The target is aspartate racemase from an unclassified Lacinutrix, and the sequence shown may be one domain of it.

Target sequence: MQNKLVILGLGVKSTLFYQKTLHDLYFKKYRSYSTCPFILKQINFNTINPYLPNGHDIIAPILKNTLENYNSSKINLLVPNITLHNILDTLDFKLNIIHPIKLLEKKTRNSVINKCVVFGTRHTKANSSIGKALQFSNIQIIGLNKDEVSFLDVLRQAVYNGTETLQDINKYNQLLKEYSEEYLVIIACSELSVINTNHTINIIDLARMQCEEAVLTV

Starting minibinder: MSEAEKFFETPEGKKILKKIAAEMMGEDEDFYKEDYMEANPGASEEDFEESQANDVRRLLKARIREAEKQ

Modelled complex:
Amino acid sequence: MQNKLVILGLGVKSTLFYQKTLHDLYFKKYRSYSTCPFILKQINFNTINPYLPNGHDIIAPILKNTLENYNSSKINLLVPNITLHNILDTLDFKLNIIHPIKLLEKKTRNSVINKCVVFGTRHTKANSSIGKALQFSNIQIIGLNKDEVSFLDVLRQAVYNGTETLQDINKYNQLLKEYSEEYLVIIACSELSVINTNHTINIIDLARMQCEEAVLTV
Amino acid sequence: MSEAEKFFETPEGKKILKKIAAEMMGEDEDFYKEDYMEANPGASEEDFEESQANDVRRLLKARIREAEKQ
């Protein structure tokens, strides 16, 4: 494999988490003093985040300009933001995006499991790219109740700000475990991946899955 | 417990659950195994396989109950 791995550095917690996860997975695979080789292209996330999810006309040119020097079929791109992929998909790049939705489709294709819950942002909807991928795989999304949606949305923002509490992290991981007893659980927000301690077959952590794919292709 | 659920308690059924778990893990199986061994020091490879099969059994329980209502 001759492709280089490039990380588009965005939010602080998610970008650090992806780098740490890549190194952890790479070390587990190769041991010794192995570290995952990659290039970090960090940008100021404040140029993008205020315009998510709907600010295509502002965000798209920034992405195109930022990634111009990496636009090669010999580059694998890892983007530590699930939502941004909707905009990335509208841009005609030569580089290979390690795409969380395509990985989800691959993971769930021909699945015998037909029900899931999605742990994402308040804006994660059935008609989103995630919802469409799951519907294509004949997986029914079971809705979280209003208090659970609010809790997850507040918690992911707290993680971004570094204000999350151990109590809320424990509550989150217990909720993950409880849902995973009956449903496939999909973690569709990188800040929620940061605090996830459940690494089992019945929990699909999109950020971790992106990192796993990156390590397998480096 | 339904007849389908009873089947998955047999040796034949458990073998099928292990196969399904392996297929679900796919190319990532070594990552799942390493995570399991880290959380469960001293566990055997058989312990890992049984753990994954049990996760599949739990997930299938909901599908079996749904099919039985139709």

None of these binders has been made or tested, so every structure and every effect on binding is a prediction.

The first mutant has valine in place of Met25 and tryptophan in place of Asp28. In the starting binder, Met25 of helix 2 rests on the target's Ile201 and makes a backbone hydrogen bond to its Lys107. Asp28, in the following loop, forms a salt bridge with that lysine but lies against the target's like-charged Glu212. Together the swaps are computed to be unfavorable. The mutant has no reliable pose, so its contacts are unknown and neither swap can be singled out. The starting design remains the parent, the best design so far and the one that receives new swaps.

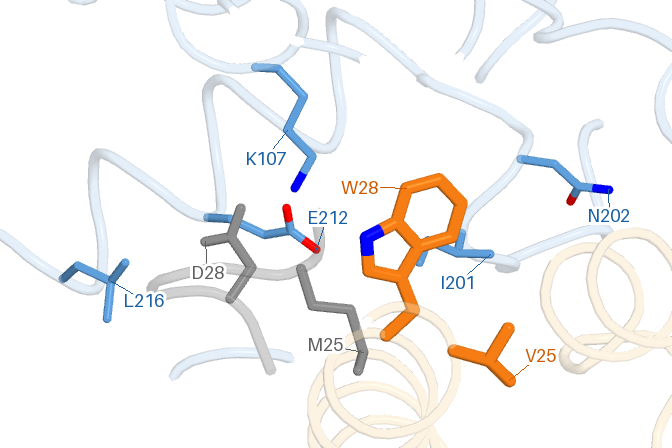
Binder Val25 and Trp28, overlaid on the parent's pose near target Lys107, Ile201 and Glu212, with old side chains gray, new ones orange and target residues blue. Here and below, any dashes link polar atoms that lie close in one sampled model; only those that persist from model to model count as bonds in the text.

In helix 4, phenylalanine goes in place of Leu59 and asparagine in place of Ala62. The leucine nestles among the target's Ile113, Tyr183 and Asn202, while the alanine touches its Glu182. The modelled interaction gets weaker, and both swaps are dropped. Again the pose is uncertain. Both new side chains are larger, so crowding is possible, though either could be responsible.

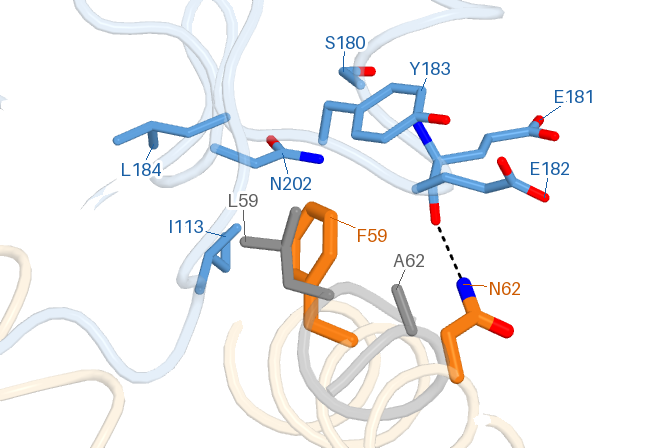
Binder Phe59 and Asn62 with target Ile113, Glu182, Tyr183 and Asn202.

Further along helix 4, a mutant carries glutamine in place of Arg63, which hydrogen-bonds to the backbone of target Val112 and leans on Asn114. This swap is computed to be strongly favorable, and the mutant becomes the parent. Gln63 hydrogen-bonds to the backbone of both target residues. An amide can donate and accept hydrogen bonds, whereas arginine's side chain only donates, which probably makes glutamine the better partner for this exposed backbone. Nearby, binder Asp55 trades packing on target Asn202 for a backbone hydrogen bond, and binder Leu60 loses touch with Val112.

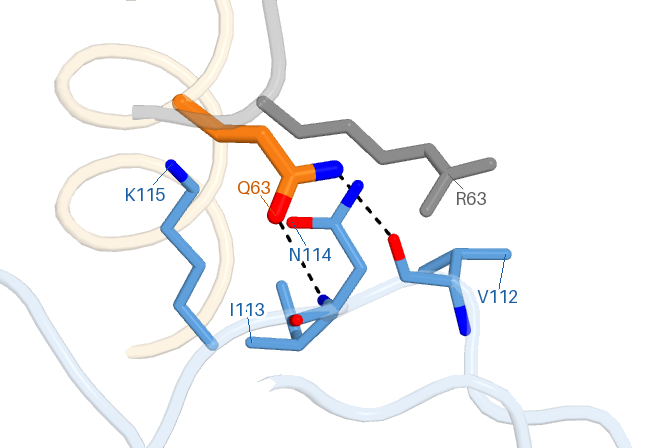
Binder Gln63 in place of arginine, beside target Val112, Ile113, Asn114 and Lys115.

Next comes leucine in place of Asp28, the loop residue between target Lys107 and Glu212. The modelled interaction gets much weaker, so the aspartate stays. No dependable pose emerges. Leucine removes a repulsion and a salt bridge at once, and in this particular sequence the trade seems to be a poor one.

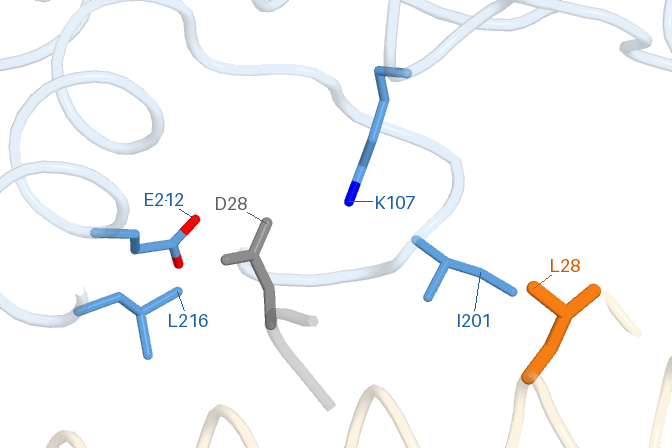
Binder Leu28, overlaid on the parent's pose near target Lys107 and Glu212.

Arginine in place of Glu38 reverses the charge of a helix 3 residue that pairs with target Lys28. The reversal is computed to be highly unfavorable and is discarded. Arg38 finds no lasting partner, plausibly because a positive side chain now faces a lysine. The effects also spread: binder Met24 and Phe31 gain packing, but Met25 loses its hydrogen bond to target Lys107, and Glu27 its salt bridge to target Lys106.

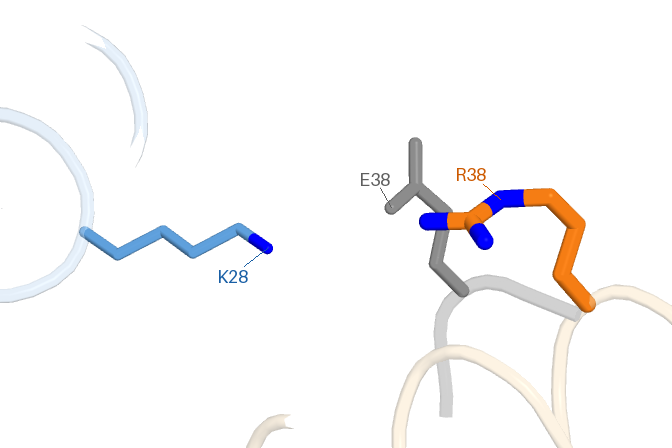
Binder Arg38 in place of glutamate, with target Lys28.

Another mutant has aspartate in place of Glu27, a loop residue that pairs with target Lys106 while sitting near the like-charged Glu213. The modelled interaction is essentially unchanged, and the parent stands. Asp27 keeps the salt bridge and escapes Glu213, which suggests that this repulsion costs little and that either acid will serve.

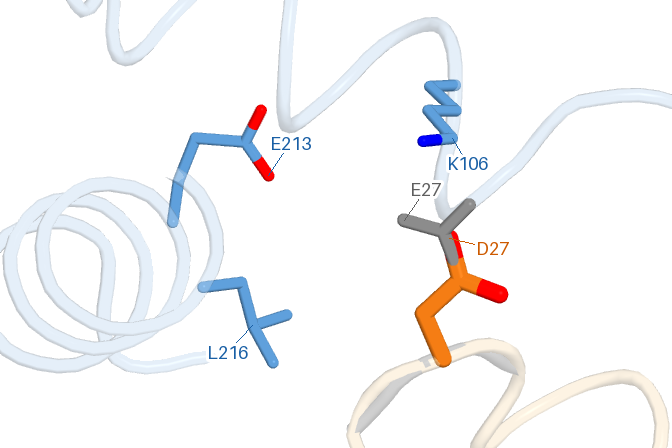
Binder Asp27 with target Lys106, Glu213 and Leu216.

Glutamate in place of Asp47 alters a helix 4 position with no regular target contact. The swap is computed to be neutral and is not kept. Glu47 is equally uninvolved, so a longer side chain of the same charge presumably has little to affect.

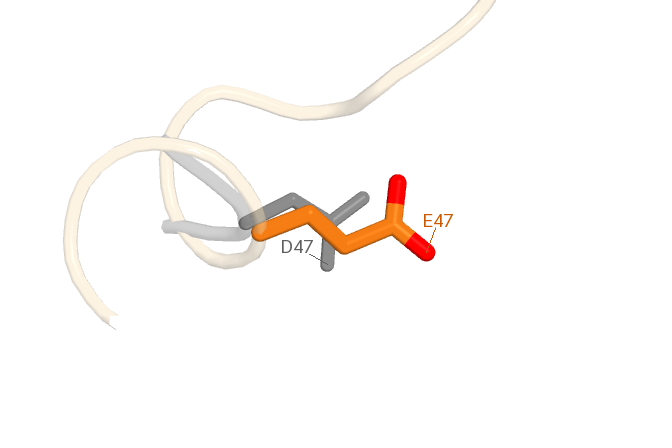
Binder Glu47 in place of aspartate, with no target residue near enough to draw.

Three swaps now arrive together: aspartate in place of Glu27, leucine in place of Asp28 and glutamate in place of Asp30. The first two old residues pair with target Lys106 and Lys107, while Asp30, in helix 3, has no stable partner on the target. The combination is computed to be very unfavorable and is set aside. Its pose is unresolved. Leu28 is the natural suspect, having given a similar result alone.

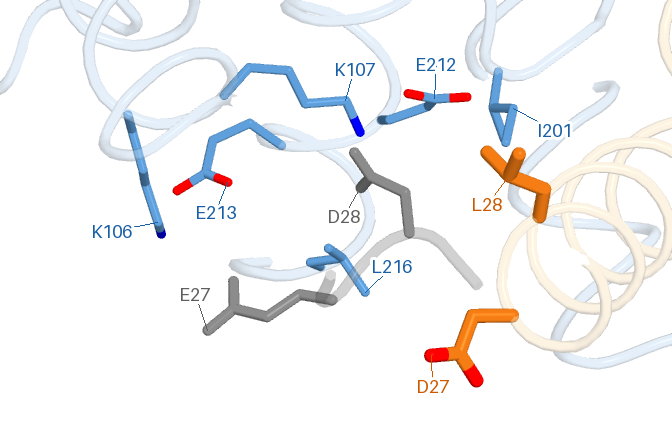
Binder Asp27 and Leu28, overlaid on the parent's pose near target Lys106, Lys107, Glu212 and Glu213.

The following mutant has only aspartate in place of Glu27, the partner of target Lys106, and glutamate in place of the uninvolved Asp30. The modelled interaction holds about level, leaving the parent as it is. Asp27 retains the salt bridge, and Glu30 stays clear of the target. This comparison ties the previous loss to the addition of Leu28.

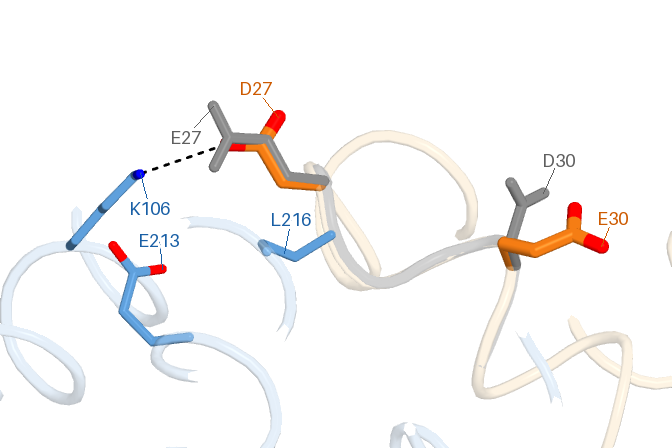
Binder Asp27, from the mutant that also carries Glu30, near target Lys106 and Glu213.

Now consider leucine in place of Phe8 together with tyrosine in place of Asp55. Phe8, in helix 1, makes no consistent target contact. Asp55, in helix 4, touches target Ile201 and has the backbone hydrogen bond to Asn202. The modelled interaction gets stronger, and both swaps pass into a new parent. Leu8 remains off the interface, while Tyr55 gives up the hydrogen bond and lies across target Thr200, Ile201 and Asn202. Binder Tyr32 and Arg58 gain packing on target His199 and Glu181, respectively, and Gln63 shifts its packing from Asn114 to Ile113. A broad ring covering this uncharged patch is the likelier explanation, although the swaps are not tried separately.

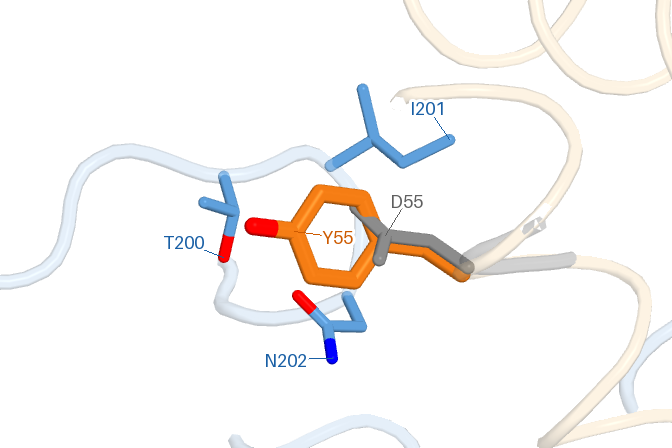
Binder Tyr55 in place of aspartate, with target Thr200, Ile201 and Asn202.

Back in the loop, isoleucine goes in place of Asp28, which still bridges to target Lys107 beside Glu212. The result is computed to be sharply unfavorable, and the swap is abandoned. With no trustworthy pose, the reason is unclear. Isoleucine cannot form the salt bridge, and its branching close to the backbone may also suit this loop poorly.

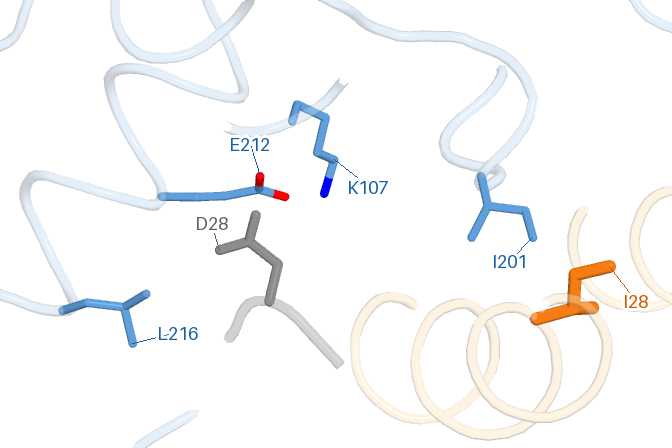
Binder Ile28, overlaid on the parent's pose near target Lys107 and Glu212.

The next mutant combines aspartate in place of Glu27, glutamate in place of Asp30 and alanine in place of Arg58. Glu27 pairs with target Lys106, Asp30 is uninvolved, and Arg58 of helix 4 lies against target Glu181 in a salt bridge. The modelled interaction weakens greatly, so none is kept. The binder's placement is uncertain. Since the first two swaps were neutral in the earlier parent, the likely cause is Ala58, which has neither arginine's reach nor its charge.

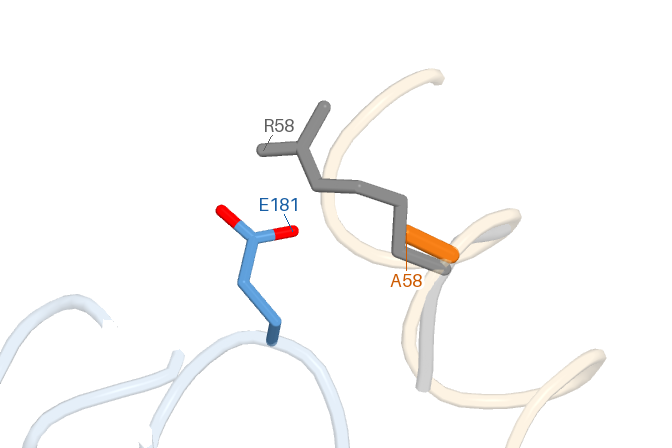
Binder Ala58, overlaid on the parent's pose near target Glu181.

Methionine in place of Phe31 changes a helix 3 residue that sits among target Leu25, Glu212, Val215 and Leu216. This is computed to be unfavorable, and phenylalanine stays. Met31 touches only Leu25 and Glu212, and binder Tyr32 slips off target His199. A slim, flexible chain appears to fill this largely hydrophobic site less well than a ring.

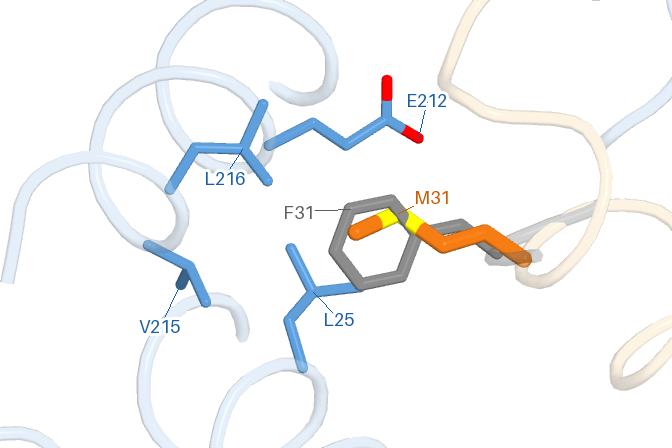
Binder Met31 with target Leu25, Glu212, Val215 and Leu216.

A further mutant has leucine in place of Asp28, arginine in place of Glu29 and glutamate in place of Asp30. Of the old residues, only Asp28 steadily contacts the target, at Lys107 and Glu212. The modelled interaction strengthens, making this mutant the parent. Leu28 now settles against target Met209 and Glu212, although binder Met25 loses its hydrogen bond to Lys107. Neither Arg29 nor Glu30 engages the target.

The contacts do not explain why leucine works here after faring badly twice. Arg29 might alter the loop's shape or local charge, but this background also includes Leu8 and Tyr55, so no single swap earns the credit.

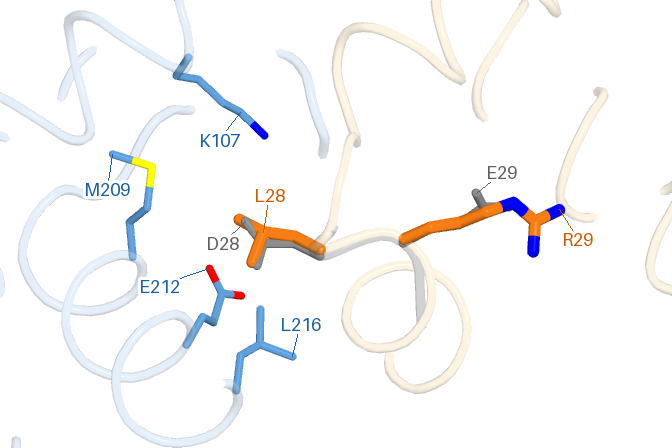
Binder Leu28 and Arg29 near target Lys107, Met209 and Glu212.

Arginine then goes in place of Leu28, which rests on target Met209 and Glu212. The modelled interaction is about as strong as before, and leucine is retained. Arg28 preserves that packing, hydrogen-bonds to the backbone of Met209 and forms salt bridges with target Glu212 and Glu213. These additions bring no clear predicted gain, perhaps because shedding water and immobilizing a long side chain offset them.

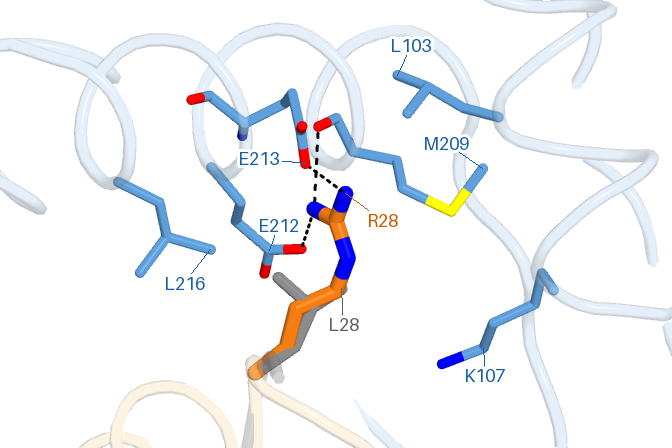
Binder Arg28 in place of leucine, with target Lys107, Met209, Glu212 and Glu213.

The best design overall therefore carries Leu8, Leu28, Arg29, Glu30, Tyr55 and Gln63. Its pose is predicted with confidence, and its modelled interaction is much stronger than that of the starting binder.

Final minibinder: MSEAEKFLETPEGKKILKKIAAEMMGELREFYKEDYMEANPGASEEDFEESQANYVRRLLKAQIREAEKQ

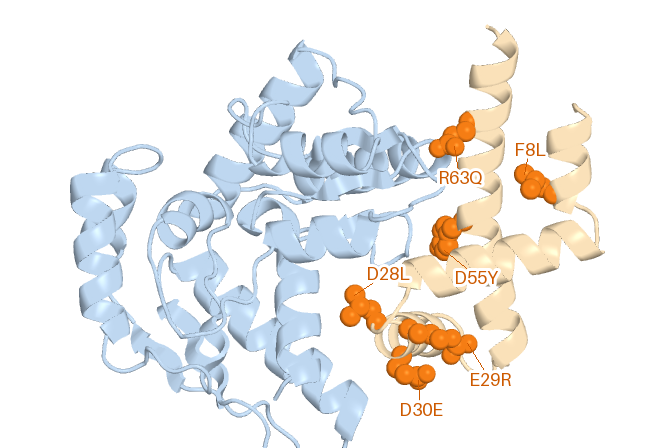
The whole final complex, with the target pale blue, the binder pale orange and side chains that differ from the start shown as orange spheres.

Against this target, the predictions favor an amide at binder position 63, facing the backbone of target Val112 and Asn114, and a ring at 31, facing target Leu25, Val215 and Leu216. They probably also favor tyrosine at 55, over the target's Ile201, a residue that binder Met24, Met25 and Tyr32 contact as well. Around this packing, they support complementary charges: an acid at 38 for target Lys28, either acid at 27 for target Lys106, and most likely arginine at 58 for target Glu181.

Position 28 depends on context. Leucine and arginine do about equally well in the final background, but replacing the aspartate alone with leucine or isoleucine is strongly disfavored in earlier parents. The predictions also argue against a positive charge at 38, trading the ring at 31 for methionine, and enlarging 59 and 62 together, while exchanging one acid for the other at 30 or 47 appears to offer little.